The target was the CsbD-like domain-containing protein from Lipacirellulaceae: MSWDQIKREWAFVCQRVLLTWGKLSEDDLAFIGGDRARFIDLYEQRYGGGKARAGERIDEFAMRLTSRPQNMDRAACR

The starting antibody Fv, with VH and VL each numbered sequentially: VH: EVQLVESGGGLVQPGGSLRLSCAASGFSPFSPTLHWVRQAPGKGLEWVAAIILVRGETYYADSVKGRFTISADTSKNTAYLQMNSLRAEDTAVYYCSRRDTKDNTRVWGQGTLVTVSS VL: DIQMTQSPSSLSASVGDRVTITCRASQDIGILFAWYQQKPGKAPKLLIYSASRLASGVPSRFSGSRSGTDFTLTISSLQPEDFATYYCQQSNINTRTFGQGTKVEIK

The two are predicted to dock like this:
């Protein structure tokens, strides 16, 4: 998914984030709000390793996301 | 060390107003969300409100919408809960709470008592 | 609002017992769910976040699990310091809702 899609669909994406990164919490997701720069900042604060590495991990995650169908019933994370 | 201190509680008449403060110390500026949670004497926990500090977005429980306003002054590391049109059922200990920036824990203040009574 | 229904409302157990507390959400909340412990006169303490992950400093005798909208807190071997009231919480990124609580008393 693109970062514009992730920001618009953050409620859908947030459970996938929590399942992927155990040191993140729901309050961290509220801070991020689908914003890539904030995601990098929180990731680095929780995992370390510098912003370049954080960006790589987060962009890999974004590339693996499939967008939610536009016309389907919603059962996603809110 | 990380600390939260609530203040501003007291006795107030129904229909009155009160402003609570939550002063934070030892937190990173990246600590993202502050919550208010209340507990009536002998009762369970009730979530009241949240503010997402970096975005200024606010959320309220239905029981307080339109009467309570959460705000923050990030330059002072302080959040506020403005409580208007107070009712007897708003009588509770009010806690503020934030995620710890270094650990997977949650920090709470000691609580401040609000009593709404004639 | 999402309703969280805890059971039981209270229980008594002996040191060393396995204790199980359950919580049901009124709708699908995924893993946006937490368990809290509260002792008399104290602020709540986070035990478990994201349904099954232990908060820092929480003993490994505590565990959480999820089956659909049903969530379970388990204390594998109850200790004297575990008598407390336990609350579940749906922990959405916007709003939160606590269950009514479960009081655990030690015999």

All structures and binding outcomes here were computed, not measured.

The first candidate changed VL Ile31 to Val and VL Arg53 to Ile, and was a poorer predicted binder. VL Ile31 had rested against target Leu18 and Leu19, while VL Arg53 hydrogen-bonded to the backbone of target Leu18. Valine has less reach and isoleucine cannot donate a side-chain hydrogen bond, which may explain why no reliable complex emerged. The starting Fv remained the working design.

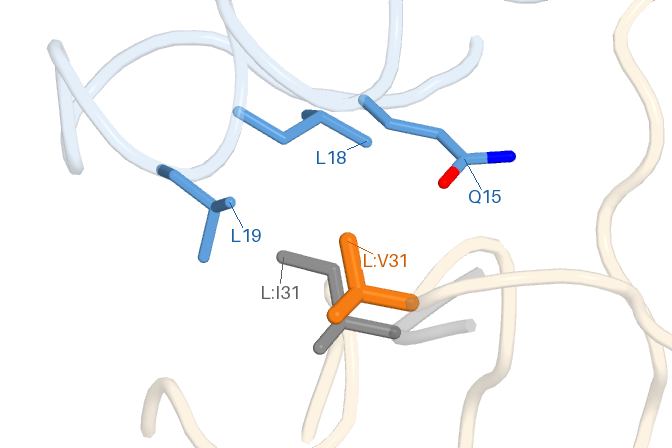
VL Ile31 to Val beside target Gln15, Leu18 and Leu19, with the old side chain gray, the new one orange and the target blue. Each close-up shows one of several predicted models, with close polar atoms joined by dashes; the discussion ignores those that don't recur across predictions.

VH Arg99 to Phe with VH Asp100 to Glu made binding less likely, by the model, and left the placement uncertain. VH Asp100 had no consistent contact, but VH Arg99 had hydrogen-bonded to target Ser25 and lain against Asp27. A phenyl ring probably suited this polar patch badly.

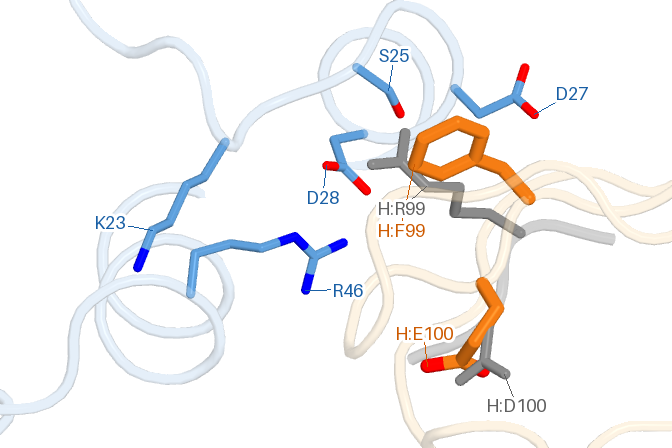
VH Arg99 to Phe and Asp100 to Glu near target Lys23, Ser25, Asp27, Asp28 and Arg46.

Changing VH Ile52 to Val and VL Leu32 to Tyr gave a poorer predicted binder. The shorter valine lost contact with target Ala30. VL Leu32 had touched target Glu26 and Cys77, whereas the tyrosine hydrogen-bonded to Asp28 and Arg46. These bonds belonged to a different docking arrangement, so they were not simple additions to the old interface.

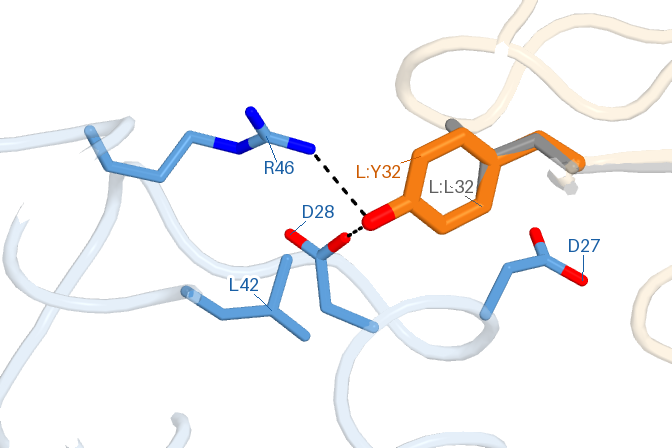
VL Leu32 to Tyr near target Asp27, Asp28, Leu42 and Arg46, with the old binder laid onto the new pose.

VH Thr33 to Val and VL Thr95 to Glu produced a better predicted binder, which became the working design. Valine, similar to threonine in shape, still sat against target Asp27, and VL position 95 made no lasting contact before or after. The VL Ile29 backbone gained a hydrogen bond to target Gln15, while contacts with Leu29 and Arg78 were lost. These changes did not clearly explain the gain.

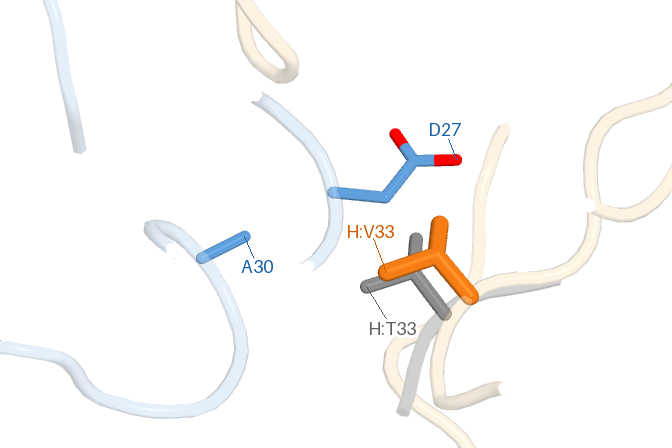
VH Thr33 to Val beside target Asp27 and Ala30.

With VH Val33 to Glu and VH Ile52 to Met, the next candidate was far less likely to bind, by the model. No dependable pose was found. Glutamate would have brought a negative charge to where valine met target Asp27, a plausible source of repulsion, although the flexible methionine might also have disturbed the contact with Ala30.

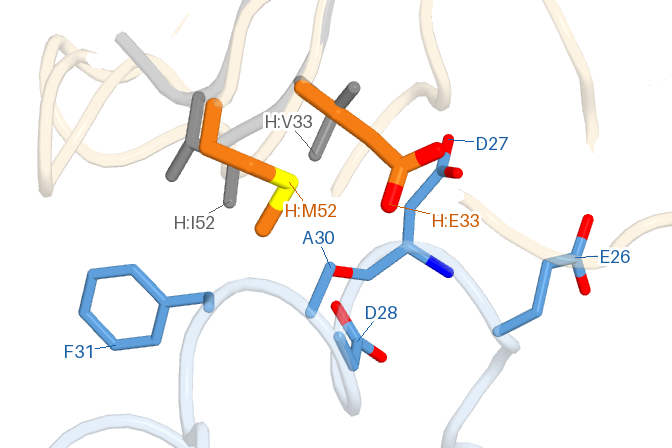
VH Val33 to Glu and Ile52 to Met laid onto the earlier pose, near target Glu26, Asp27, Asp28, Ala30 and Phe31.

VL Leu32 to Arg and VL Asn92 to Glu made a much poorer predicted binder. The leucine had touched target Gln15, Ala76 and Cys77; the arginine lay against Glu26 and Ala76 in a shifted complex. VL Asn92 had hydrogen-bonded to the backbone of target Ala75 and Ala76, but glutamate only grazed this tail. Three hydrogen bonds elsewhere also disappeared, suggesting a wider disturbance.

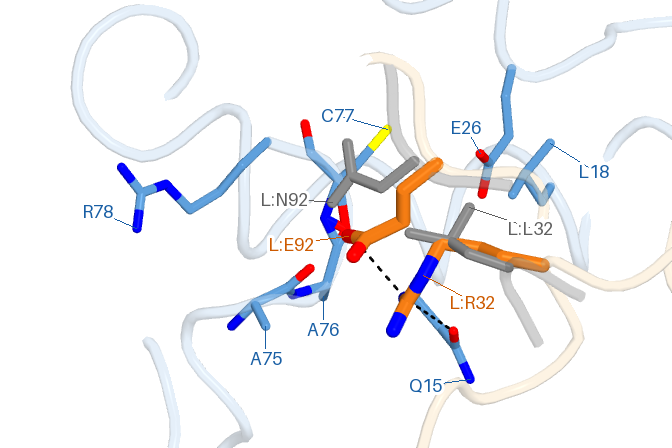
VL Leu32 to Arg and Asn92 to Glu near target Gln15, Leu18, Glu26 and Ala75 through Arg78.

The model rated VH Val33 to Phe with VL Gly30 to Asn far less likely to bind, and could not place the antibody with confidence. The glycine had only brushed target Gln15. The large ring may have crowded the space that valine occupied against target Asp27.

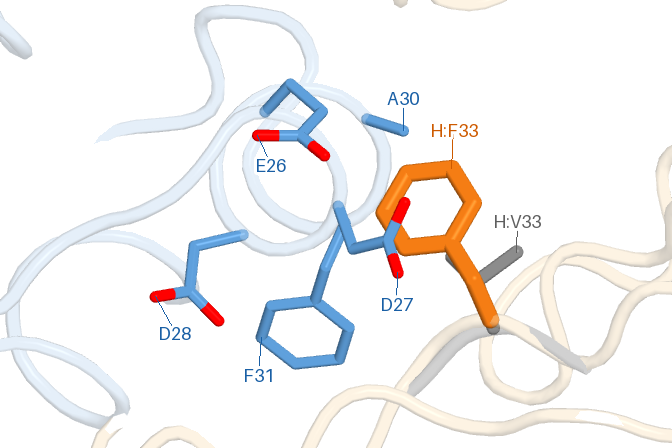
VH Val33 to Phe laid onto the earlier pose, near target Glu26, Asp27, Asp28, Ala30 and Phe31.

VL Gly30 to Asn, now paired with VH Arg106 to Asn, yielded a poorer predicted binder. VL Asn30 hydrogen-bonded to target Gln15, but the backbones of VL Ile29 and Ile31 stopped doing so. Neutral VH Asn106 lost the arginine's salt bridges to target Glu26 and Asp27, and new bonds from VH Arg99 evidently did not compensate. Because this candidate kept a pose, VH Phe33 was the likelier reason the previous one had none.

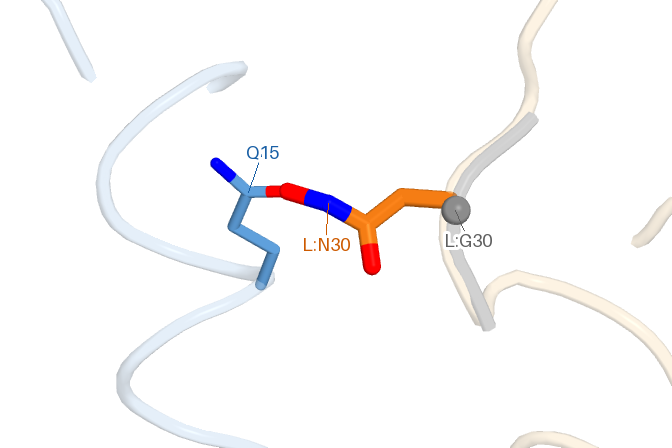
VL Gly30 to Asn beside target Gln15.

After VH Pro32 to Leu and VH Thr101 to Ser, binding was less likely, by the model. Leucine kept the proline's contact with target Phe31 and added Leu42, while serine barely reached target Arg46, against which threonine had rested. The extra hydrophobic contact may have been offset by losing proline's restraint on the loop.

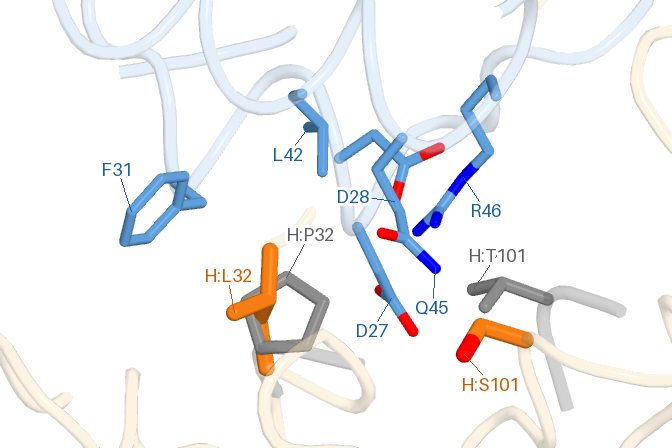
VH Pro32 to Leu and Thr101 to Ser near target Asp27, Asp28, Phe31, Leu42, Gln45 and Arg46.

Combining VH Thr101 to Ser with VH Pro29 to Ile gave a far better predicted binder and a new working design. Isoleucine reached target Phe31, where the proline had made no stable contact. The VH Ser101 backbone hydrogen-bonded to target Gln45 and Arg46, and VH Arg99 gained a salt bridge to Asp28. Since the previous candidate also carried the serine, the difference between them lay in which proline was replaced, and by what. The serine's own contribution remained unknown.

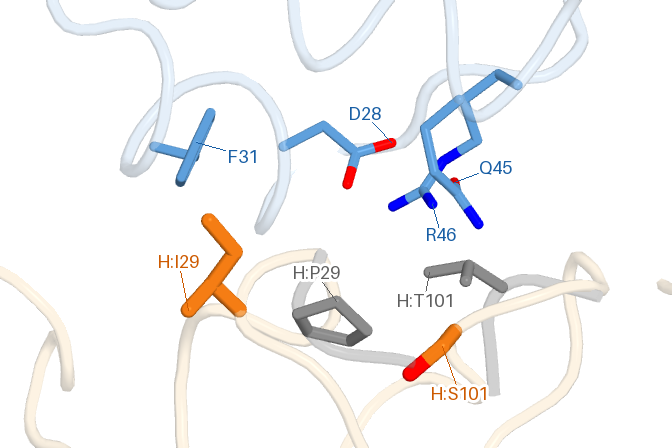
VH Thr101 to Ser and Pro29 to Ile near target Asp28, Phe31, Gln45 and Arg46.

VH Asn104 to Thr and VL Ile93 to Lys made the Fv more likely to bind, by the model, and both were carried forward. Yet threonine gave up the asparagine's hydrogen bonds to the backbone of target Gly22 and Lys23, and lysine only skimmed Arg78, where isoleucine had packed. Elsewhere, VH His35 settled against target Asp27 and VH Val54 and Arg55 against Arg38, while VH Ile29 left Phe31. Any benefit seemed indirect.

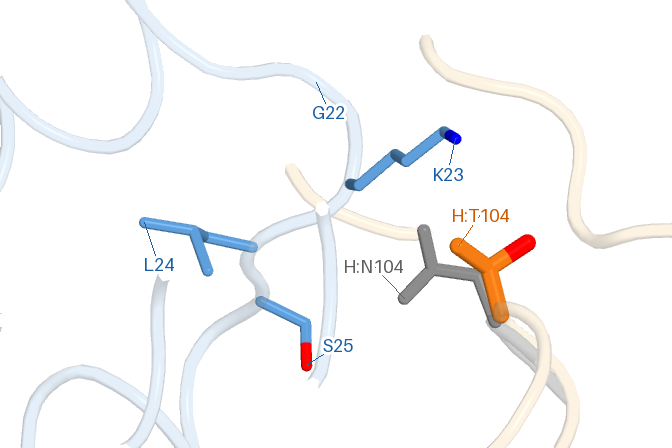
VH Asn104 to Thr beside target Gly22, Lys23, Leu24 and Ser25.

The candidate with VH Pro32 to Glu and VL Arg53 to Phe was a far poorer predicted binder, with no trustworthy pose. The proline had lain against target Asp27 and Phe31, an acidic and an aromatic neighbor unlikely to welcome a carboxylate. Phenylalanine also could not reproduce the arginine's hydrogen bond to the target Leu18 backbone.

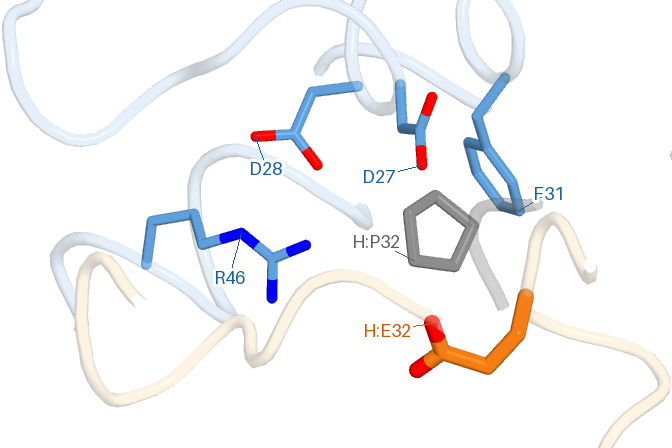
VH Pro32 to Glu laid onto the earlier pose, near target Asp27, Asp28, Phe31 and Arg46.

VH Arg106 to Tyr together with VL Arg96 to Gly left binding much less likely, by the model. Both arginines had formed salt bridges with target Asp27. Tyrosine offered it a neutral hydrogen bond, and glycine merely brushed Arg78. Removing both charged partners of the aspartate probably accounted for the drop.

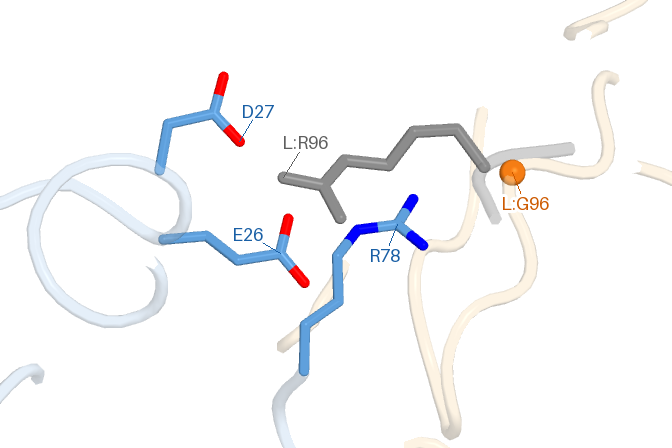
VL Arg96 to Gly near target Glu26, Asp27 and Arg78.

VL Arg53 to Asn with VL Ser91 to Ile was a poorer predicted binder. Isoleucine lay against target Glu26 as serine had, but asparagine lost the bond to the Leu18 backbone and scarcely met Gly22. Although it can donate hydrogen bonds, it was probably too short.

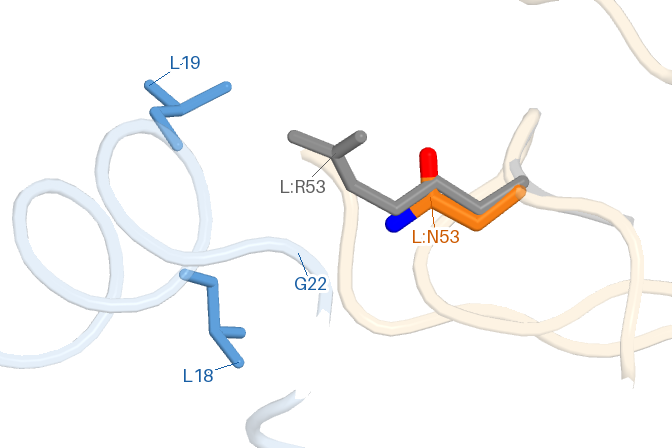
VL Arg53 to Asn near target Leu18, Leu19 and Gly22.

By the model, VL Ser50 to Glu and VL Asn92 to Ile made binding far less likely. The serine had hydrogen-bonded to target Glu26; glutamate lay against Leu18 instead, perhaps repelled by the like charge. Isoleucine still touched target Ala76, but the backbone pairing with Cys77 and Arg78 was gone. Main-chain bonds can thus be sensitive to side-chain substitutions.

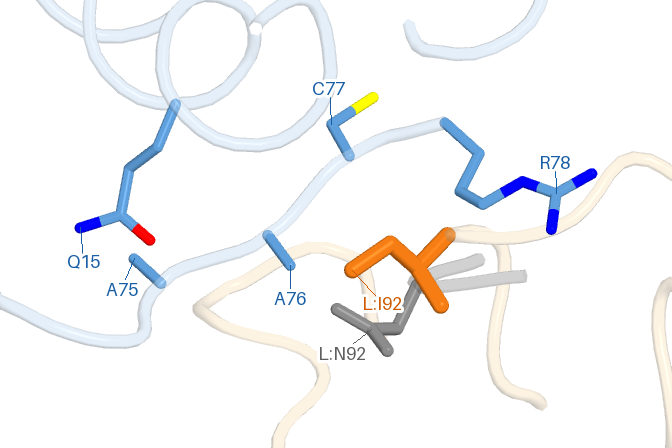
VL Asn92 to Ile near target Gln15, Ala75, Ala76, Cys77 and Arg78.

The best design carried VH Ile29, Val33, Ser101 and Thr104 with VL Lys93 and Glu95. It had a confidently modelled interface and was a far better predicted binder than the starting Fv: VH: EVQLVESGGGLVQPGGSLRLSCAASGFSIFSPVLHWVRQAPGKGLEWVAAIILVRGETYYADSVKGRFTISADTSKNTAYLQMNSLRAEDTAVYYCSRRDSKDTTRVWGQGTLVTVSS VL: DIQMTQSPSSLSASVGDRVTITCRASQDIGILFAWYQQKPGKAPKLLIYSASRLASGVPSRFSGSRSGTDFTLTISSLQPEDFATYYCQQSNKNERTFGQGTKVEIK

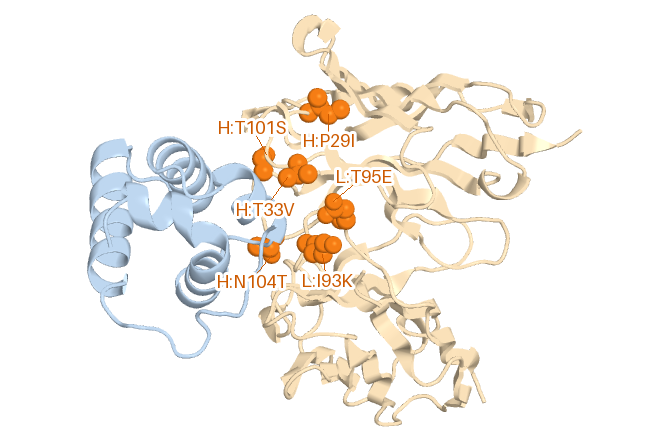
The final complex, with the target pale blue, the binder pale orange and side chains differing from the start as orange spheres.

Because substitutions came in pairs, preferences at single positions remained inferences. The predictions favored meeting the target's acidic stretch with positive charges and hydrogen-bond donors: VH Arg106, VH His35 and VL Arg96 at Asp27, VH Arg99 at Ser25 and Asp28, and VL Ser50 at Glu26. Compact nonpolar residues suited the neighboring surface, with VH Pro32 and Val33 against target Asp27, and VH Ile52 and Val54 at Ala30 and Phe31. VH Ile29 with Ser101 accompanied the largest gain.

Around target Leu18 and Leu19, the predictions favored hydrophobic VL Ile31 and the long donor VL Arg53, and along the target's tail, VL Asn92. They disfavored acidic side chains facing target Glu26 or Asp27, a bulky ring at VH position 33, larger polar residues in place of VL Leu32, and removal of the arginines that bound the acidic stretch.